# A Nanobody Against the Helical Face of a Receiver Domain

The target is a response regulator receiver domain-containing protein from Pleomorphomonadaceae; the sequence may cover only one domain of it. Receiver domains act as switches in bacterial signaling. The binder is a nanobody, numbered sequentially along the chain shown. Every structure here is a computed model and every outcome a prediction made from such models; nothing was measured.

Target sequence: MTLRNILIVEDDPIFAMDLADMAWEAGCTPIGPAHCLQGALELASRHPIDLAVIDVNLSDGRTGLAVARLVQEQYGVRTIVLSGELPDPSALKAHEHVFVRKPVPPHVIREILAARPVDPDHAAAA

Starting nanobody: QVQLQESGGGLVQAGGSLRLSCAASGSISSMSIMGWYRQAPGKQREFVAISSKNVEDAAGSVKGRFTISRDNAKNTVYLQMNSLEPEDTAVYYCNVWNGRNQYWGQGTQVTVSA

Computed backbone of the complex, before any changes:
């Protein structure tokens, strides 16, 4: 089985714990949380990261977009970016970055952490 | 190993400009992340601006006033600071990520008088 390390970049401790629980439920290892750009880079430099879940608003401002671009650029990390606003569609694109609008339904995160874009009925085969 | 040499700090009146430089020596490339952080007395170090091969960004509080740039031939990153305000007073630190290793400069003081 492929073990996956999920970097969590979120400064809200309650939501960060929810994300960590979802990662554990998906058989992944949550790394973090990091609260800011510097903390995210520190964790990404020290751990092999397979996917990052990143809130745009962090303790040092709206640095989550820079985090997403930097970890993808430097380490090839695919990112899920959580935002309360619709981003410019051209700013975060394609297979490297996925935008999810807050408030995030838990099933959306669970599907993403399961590493597939299929619904639960398809995945459960039941 | 990377060594960092910051320069360009000083005392300036509000509304003025300064240009900080950070020259990196050692094993560094255009793929390295180079940036600036600052720390005012009694506060935590905060993000100012960052530059990599394909990414440039600045903190919202300085966006439009501060511009980061780099000269890869000299392995030097610059911070052009315009329209300075007293709230910009801090020690400014150069920060470099080269692969998985992080390096910090010693800091340069910027003081903006009212």
């Amino acid at each position: 089985m492929t073990l996956r390390n999920i970097l969590i970049v979120e400064d809200d401790p309650i939501f960060a714990m929810d994300l960590a629980d979802m990662a554990w439920e998906a058989g992944c290892t949550p790394i973090g949380p990091a609260h800011c750009l510097q903390g995210a880079l520190e964790l990404a430099s020290r751990h092999p990261i397979d996917l990052a879940v990143i809130d745009v608003n962090l303790s040092d401002g709206r640095t989550g977009l820079a985090v997403a671009r930097l970890v993808q650029e430097q380490y090839g990390v695919r990112t899920i970016v959580l935002s309360g606003e619709l981003p410019d569609p051209s700013a975060l694109k394609a297979h490297e970055h996925v935008f999810v609008r807050k408030p995030v339904p838990p099933h959306v995160i669970r599907e993403i952490l399961a590493a597939r874009p299929v619904d639960p009925d398809h995945a459960a085969a039941a | 190993q990377v060594q960092l040499q910051e320069s360009g700090g000083g005392l300036v009146q509000a509304g003025g400009s300064l240009r900080l430089s950070c020259a990196a020596s050692g094993s560094i490339s255009s793929m390295s992340i180079m940036g600036w952080y600052r720390q005012a007395p009694g506060k935590q170090r905060e993000f100012v601006a960052i530059s990599s091969k394909n990414v440039e960004d600045a903190a919202g509080s300085v966006k439009g006033r501060f511009t980061i740039s780099r000269d890869n031939a000299k392995n030097t990153v610059y911070l052009q600071m315009n329209s300075l305000e007293p709230e910009d007073t801090a020690v400014y630190y150069c920060n470099v990520w080269n692969g998985r290793n992080q390096y910090w400069g010693q800091g340069t003081q910027v003081t903006v008088s009212a």

## The site

The nanobody was modelled against two helical stretches of the target and the loops beside them. Leu37, Leu41 and Leu70 offered greasy surface, while Gln38, Glu42, Arg69, Glu73 and Gln74 surrounded it with polar and charged groups. In the starting model, the binder's Ile33 (CDR1), Ile50 and Val55 (CDR2) and Trp97 (CDR3) packed against this surface. The side chain of Ser52 hydrogen-bonded to target Glu73, and framework residues Tyr37, Phe47 and Trp104 added contacts at the edge.

Each mutant below is compared with the parent, meaning the best design up to that point.

## Asparagine in place of Ile50

This CDR2 edit was predicted to destabilize the complex severely, so the starting design remained the parent. Ile50 had packed on target Leu37 and Leu70; the asparagine mutant could not be placed with confidence. A polar amide is probably a poor substitute for a hydrocarbon side chain between two leucines.

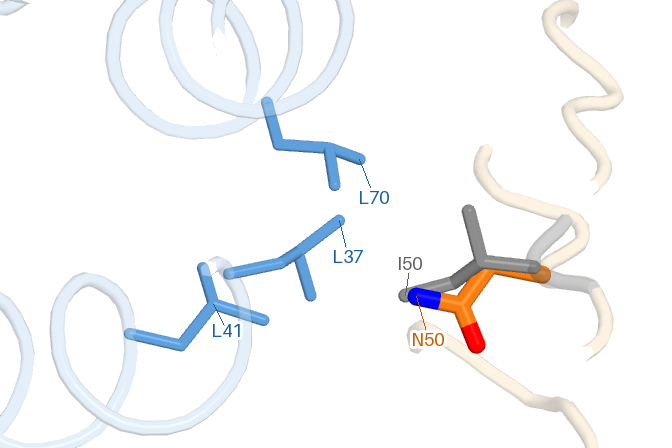
Asparagine (orange) in place of the binder's Ile50 (gray), laid onto the parent's pose near target Leu37, Leu41 and Leu70 (blue). In every panel, a dashed line is a polar contact in that particular model; only those that persist from model to model count as bonds in the text.

## Glutamine in place of Arg100

Predicted binding was weaker with this CDR3 edit, and the parent was kept. Both arginine and glutamine made only slight contact with target Ser45. Away from the edit, the binder's Tyr37 lost its hydrogen bond to target Gln38. The loss of positive charge may have mattered, though the contacts at position 100 do not show how.

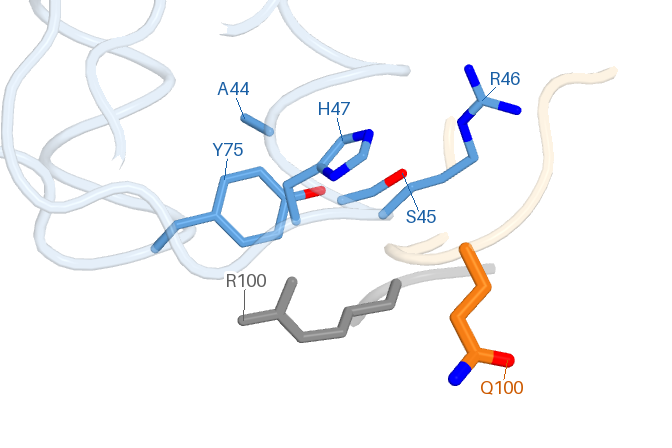
Glutamine in place of Arg100, near target Ala44, Ser45, Arg46, His47 and Tyr75.

## Threonine in place of Arg100

Threonine at the same position was also computed to be unfavorable, and the parent stood. The slight contact with target Ser45 gave way to an equally slight one with Arg46. Like glutamine, threonine lacks arginine's charge, and it is much shorter; either could contribute to the predicted loss.

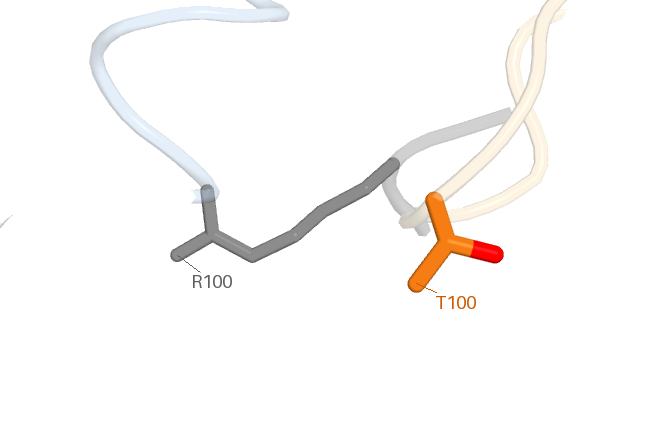
Threonine in place of Arg100, with the parent laid onto the mutant's pose; no target residue lies close enough to be drawn.

## Phenylalanine in place of Trp97

This CDR3 edit was predicted to improve binding, and the mutant became the new parent. Trp97 had packed on target Leu41 and Glu42; Phe97 kept both contacts and added Ser45. Elsewhere the changes were mixed: Phe47 and Val55 gained backbone hydrogen bonds to Asp60 and Glu73, while Asn54 and Gly99 lost theirs to Arg69 and Tyr75. A smaller aromatic ring may simply suit this spot better.

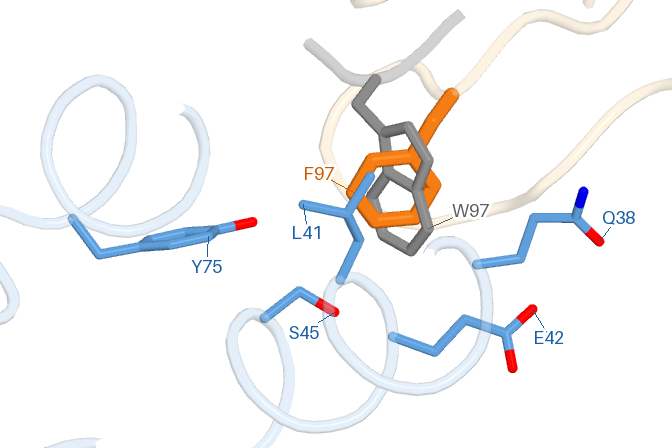
Phenylalanine in place of Trp97, near target Gln38, Leu41, Glu42, Ser45 and Tyr75.

## Asparagine in place of Ile33

A large predicted loss followed this CDR1 edit, and the Phe97 parent was retained. Ile33 had packed on target Leu41, Leu70 and Gln74, whereas the mutant gave no reliable placement. Asparagine probably gave up hydrophobic contact with the two leucines without adequate compensation.

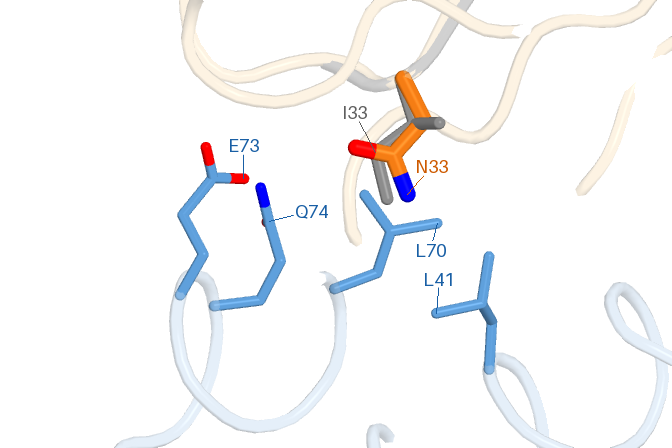
Asparagine in place of Ile33, laid onto the parent's pose near target Leu41, Leu70, Glu73 and Gln74.

## Lysine, tyrosine, lysine and valine in place of Ser52, Gly99, Arg100 and Gln102

Together, these four edits were predicted to impair binding greatly, and the parent did not change. In it, the Ser52 side chain hydrogen-bonded to target Glu73, Gln102 packed on Gln38 and Glu42, and Gly99 and Arg100 made only slight contacts. The mutant's interface could not be modelled reliably. Valine cannot offer the polar amide of Gln102 to its polar neighbors, which may have hurt, but the blame cannot be divided among the four.

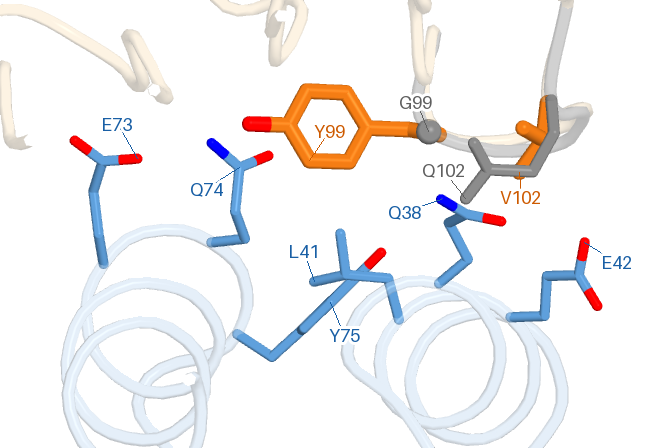
Valine in place of Gln102 and tyrosine in place of Gly99, laid onto the parent's pose near target Gln38, Leu41, Glu42, Glu73, Gln74 and Tyr75.

## Arginine in place of Val55

This CDR2 edit was computed to be highly unfavorable, leaving the parent in place. Val55 had packed on target Arg69, Leu70 and Glu73, with a backbone hydrogen bond to Glu73. No trustworthy pose emerged for Arg55. A long, positively charged side chain is likely a poor match for a small hydrophobic contact beside the target's own Arg69.

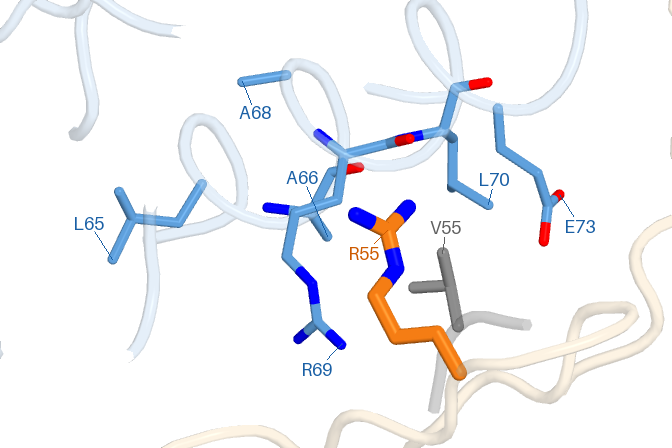
Arginine in place of Val55, laid onto the parent's pose near target Leu65, Ala66, Ala68, Arg69, Leu70 and Glu73.

## Threonine, leucine, lysine and isoleucine in place of Asn54, Val55, Asp57 and Arg100

The combined mutant was predicted to bind far more weakly, so the parent carried on. Asn54 had packed on target Glu73 and bonded to it through its backbone; Val55 had packed nearby, Asp57 on Ala66, and Arg100 had sat loosely near Ser45. None of the new side chains was placed with confidence. Isoleucine removed the charge at position 100, as glutamine and threonine had, but its share of this larger loss is unknown.

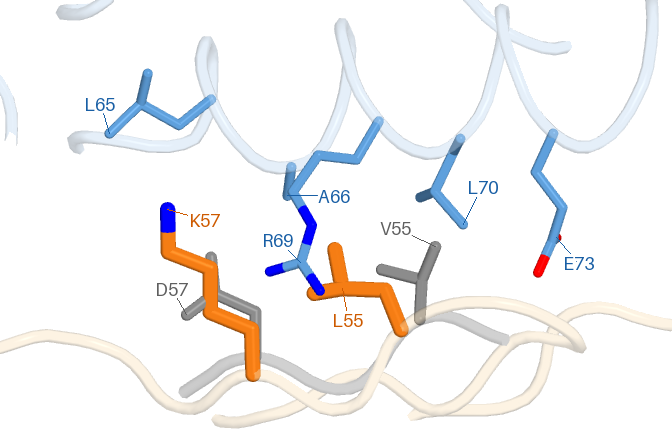
Leucine in place of Val55 and lysine in place of Asp57, laid onto the parent's pose near target Leu65, Ala66, Arg69, Leu70 and Glu73.

## Lysine in place of Gly99

This CDR3 edit was predicted to stabilize the complex, and its mutant became the parent. Gly99 had made slight contact with target Ser45 and Tyr75; Lys99 had no steady contact at all. Other binder residues shifted: Met31 now packed on Glu73 and Phe47 on Leu37, while Tyr37 lost its hydrogen bond to Gln38. The added positive charge may have helped at longer range, but the contacts do not settle the matter.

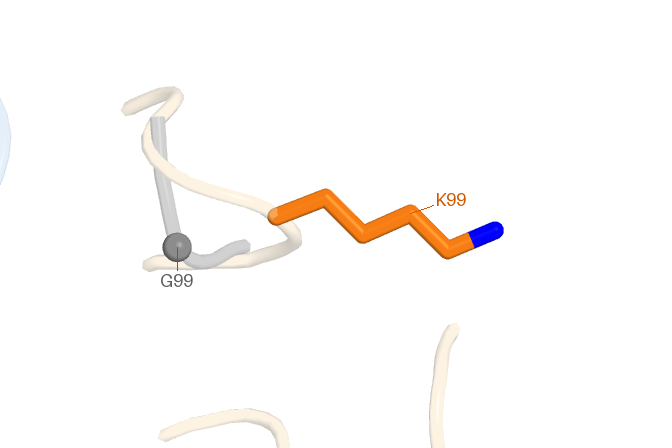
Lysine in place of Gly99, with the parent laid onto the mutant's pose; no target residue is close enough to be drawn.

## Tyrosine in place of Arg100

A predicted loss accompanied this edit, and the Lys99 parent was kept. In that parent, the Arg100 side chain hydrogen-bonded to the backbone of target Ala44 and Ser45 and packed on Tyr75. Tyr100 only grazed Ser45 and Arg46. New contacts from Lys53 and Lys99 to Glu73 and Tyr75 apparently did not compensate for losing arginine's charge and hydrogen bonds.

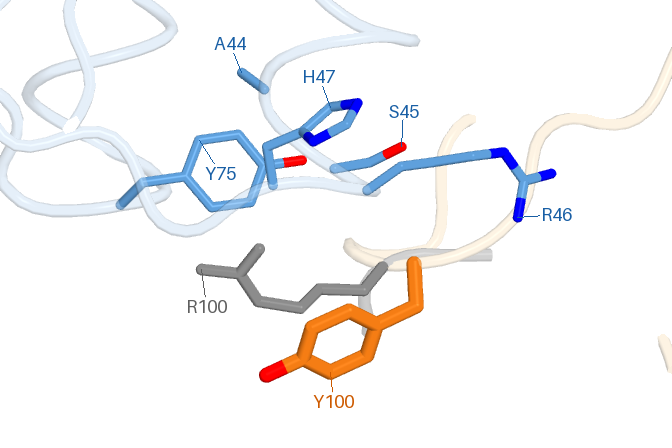
Tyrosine in place of Arg100, near target Ala44, Ser45, Arg46, His47 and Tyr75.

## Phenylalanine, tryptophan, tyrosine and tyrosine in place of Ile33, Ile50, Val55 and Phe97

This set of aromatic edits was predicted to destabilize the complex strongly, and the parent was unchanged. The four original side chains had packed on a surface that included target Leu37, Leu41, Leu70 and Arg69. The mutant yielded no dependable interface. Extra bulk at several packed positions is a plausible cause, though no single edit can be held responsible.

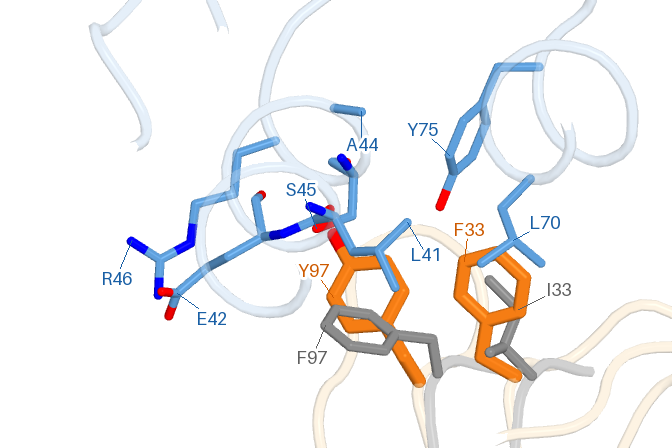
Tyrosine in place of Phe97 and phenylalanine in place of Ile33, laid onto the parent's pose near target Leu41, Glu42, Ala44, Ser45, Arg46, Leu70 and Tyr75.

## Asparagine in place of Ile33, on the Lys99 parent

Repeated on the newer parent, this edit was again predicted to weaken binding greatly, and it was not carried forward. Ile33 still packed on target Leu41, Leu70 and Gln74, and the position of Asn33 was again uncertain. The loss of hydrophobic contact remains the likeliest explanation.

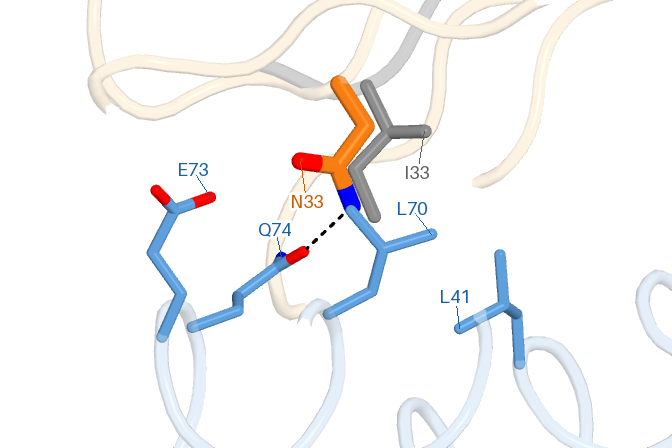
Asparagine in place of Ile33 on the Lys99 parent, near target Leu41, Leu70, Glu73 and Gln74.

## Glutamine in place of Asp57

Predicted binding was essentially unchanged by this CDR2 edit, and the parent was kept. Both side chains packed on target Ala66. Gln57 also hydrogen-bonded to the backbone of Arg62, yet this brought no clear predicted gain; an exposed hydrogen bond may add little when water can compete for it.

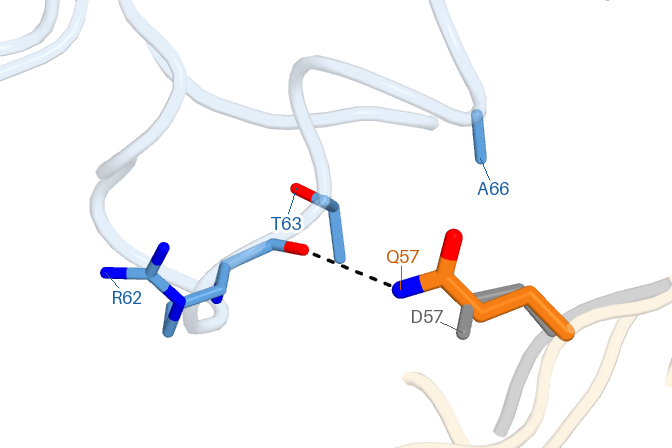
Glutamine in place of Asp57, near target Arg62, Thr63 and Ala66.

## Lysine, asparagine, glycine and isoleucine in place of Met31, Ile33, Ser52 and Phe97

The four edits together were predicted to strengthen binding, and this mutant became the parent. Lys31 packed on target Gln74. Asn33 packed on Leu41 and Leu70 and hydrogen-bonded to Gln74. Gly52 gave up serine's hydrogen bond to Glu73, though the Lys53 backbone now made one. Ile97 kept its packing on Leu41, lost Glu42 and Ser45, and gained a backbone hydrogen bond to Gln74. Asn33, twice unfavorable alone, was evidently tolerated in this company, perhaps because its amide found a polar partner. Which companion edit mattered was not isolated.

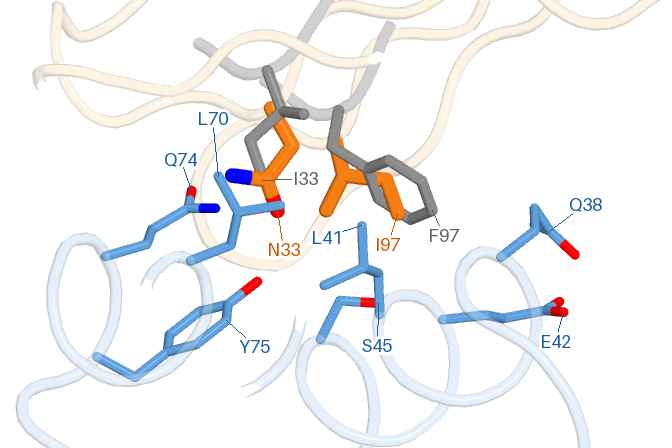
Isoleucine in place of Phe97 and asparagine in place of Ile33, near target Gln38, Leu41, Glu42, Ser45, Leu70, Gln74 and Tyr75.

## Aspartate, valine, asparagine and glutamate in place of Ser32, Ile50, Ile97 and Lys99

As a group, these edits were computed to be very unfavorable, so the parent stayed. Ile50 had packed on target Leu37, Leu41 and Leu70, and Ile97 on Leu41; the backbones of Ile97 and Lys99 had bonded to Gln74, and that of Lys99 also to Tyr75. Ser32 had touched Gln74 only lightly. The new interface could not be resolved. Reversing the charge at position 99 may have contributed, but the effects cannot be separated.

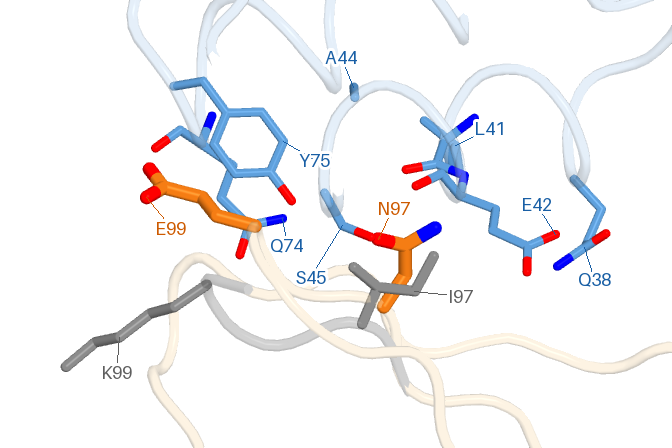
Asparagine in place of Ile97 and glutamate in place of Lys99, laid onto the parent's pose near target Gln38, Leu41, Glu42, Ala44, Ser45, Gln74 and Tyr75.

## Alanine in place of Lys99

This single edit brought a large predicted loss, and the parent was retained. Ala99 preserved both backbone hydrogen bonds, to target Gln74 and Tyr75, but the binder's Gln102 lost its hydrogen bond and packing with Glu42. The result suggests that lysine's charged side chain matters, even though no direct partner for it appears in the model.

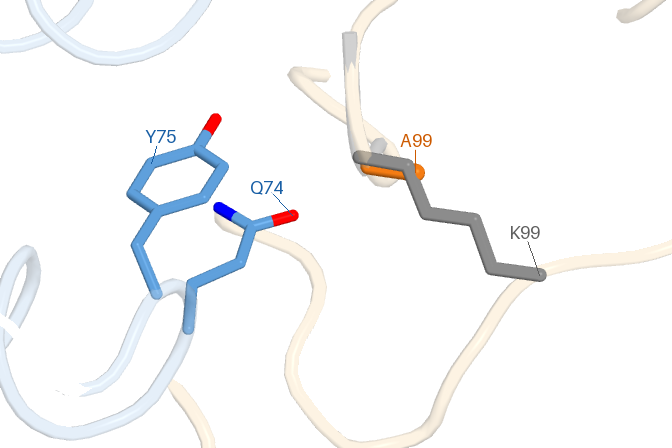
Alanine in place of Lys99, near target Gln74 and Tyr75.

## Arginine in place of Lys31

The exchange was predicted to leave binding about the same, and Lys31 was kept. Both side chains packed on target Gln74, and Arg31 added a hydrogen bond to the backbone of Glu73. The two residues share a positive charge and a long, flexible shape, which may explain why they scarcely differed.

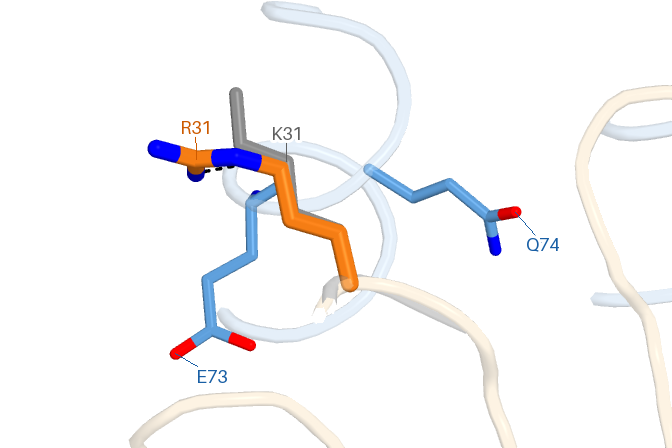
Arginine in place of Lys31, near target Glu73 and Gln74.

## The final design

The best design was the mutant carrying Lys31, Asn33, Gly52 and Ile97 on the Lys99 parent. Its predicted binding was far stronger than that of the starting nanobody, and its interface was modelled with confidence.

Final nanobody: QVQLQESGGGLVQAGGSLRLSCAASGSISSKSNMGWYRQAPGKQREFVAISGKNVEDAAGSVKGRFTISRDNAKNTVYLQMNSLEPEDTAVYYCNVINKRNQYWGQGTQVTVSA

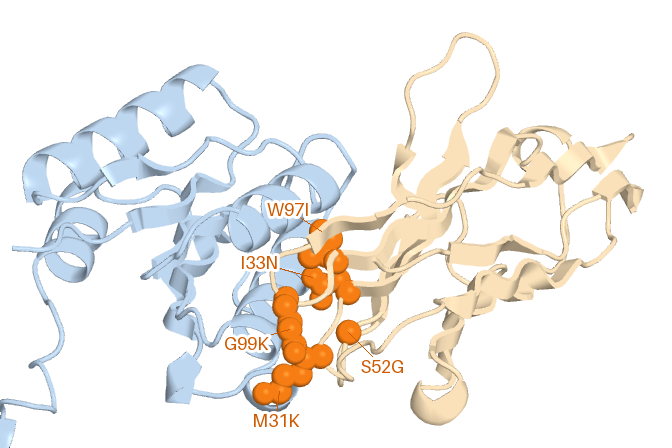
The whole final complex, with the target in pale blue, the binder in pale orange and the side chains that differ from the start as orange spheres.

## What this target wants from a binder

The predictions favored a compact hydrophobic center with polar and positively charged residues around it. Ile50 faced the target's Leu37, Leu41 and Leu70, and asparagine there was strongly unfavorable. Val55 suited the neighboring surface around Arg69 and Leu70, where arginine was not accepted. Larger aromatic side chains at these positions failed only as part of a group, so the case against them is weaker.

Position 97 favored a hydrophobic side chain smaller than tryptophan. Phenylalanine helped by itself; isoleucine succeeded only alongside other edits. Position 33 depended on context: isoleucine was much preferred in the earlier parents, while asparagine worked in the final combination, hydrogen-bonding to Gln74.

In CDR3, the predictions favored lysine at 99 over glycine, and strongly over alanine. They favored arginine at 100, where glutamine, threonine and tyrosine each lost ground. Gln102 made polar contacts with Gln38 and Glu42 in the final model and seems worth keeping, although its replacement was tried only within a group. Position 31 accepted lysine or arginine equally, and position 57 aspartate or glutamine.

The changes to avoid first are a polar residue at 50, arginine at 55, and loss of the positive charge at 99 or 100. An added hydrogen bond alone is no assurance of improvement: two edits that gained one, at positions 31 and 57, left predicted binding about where it was.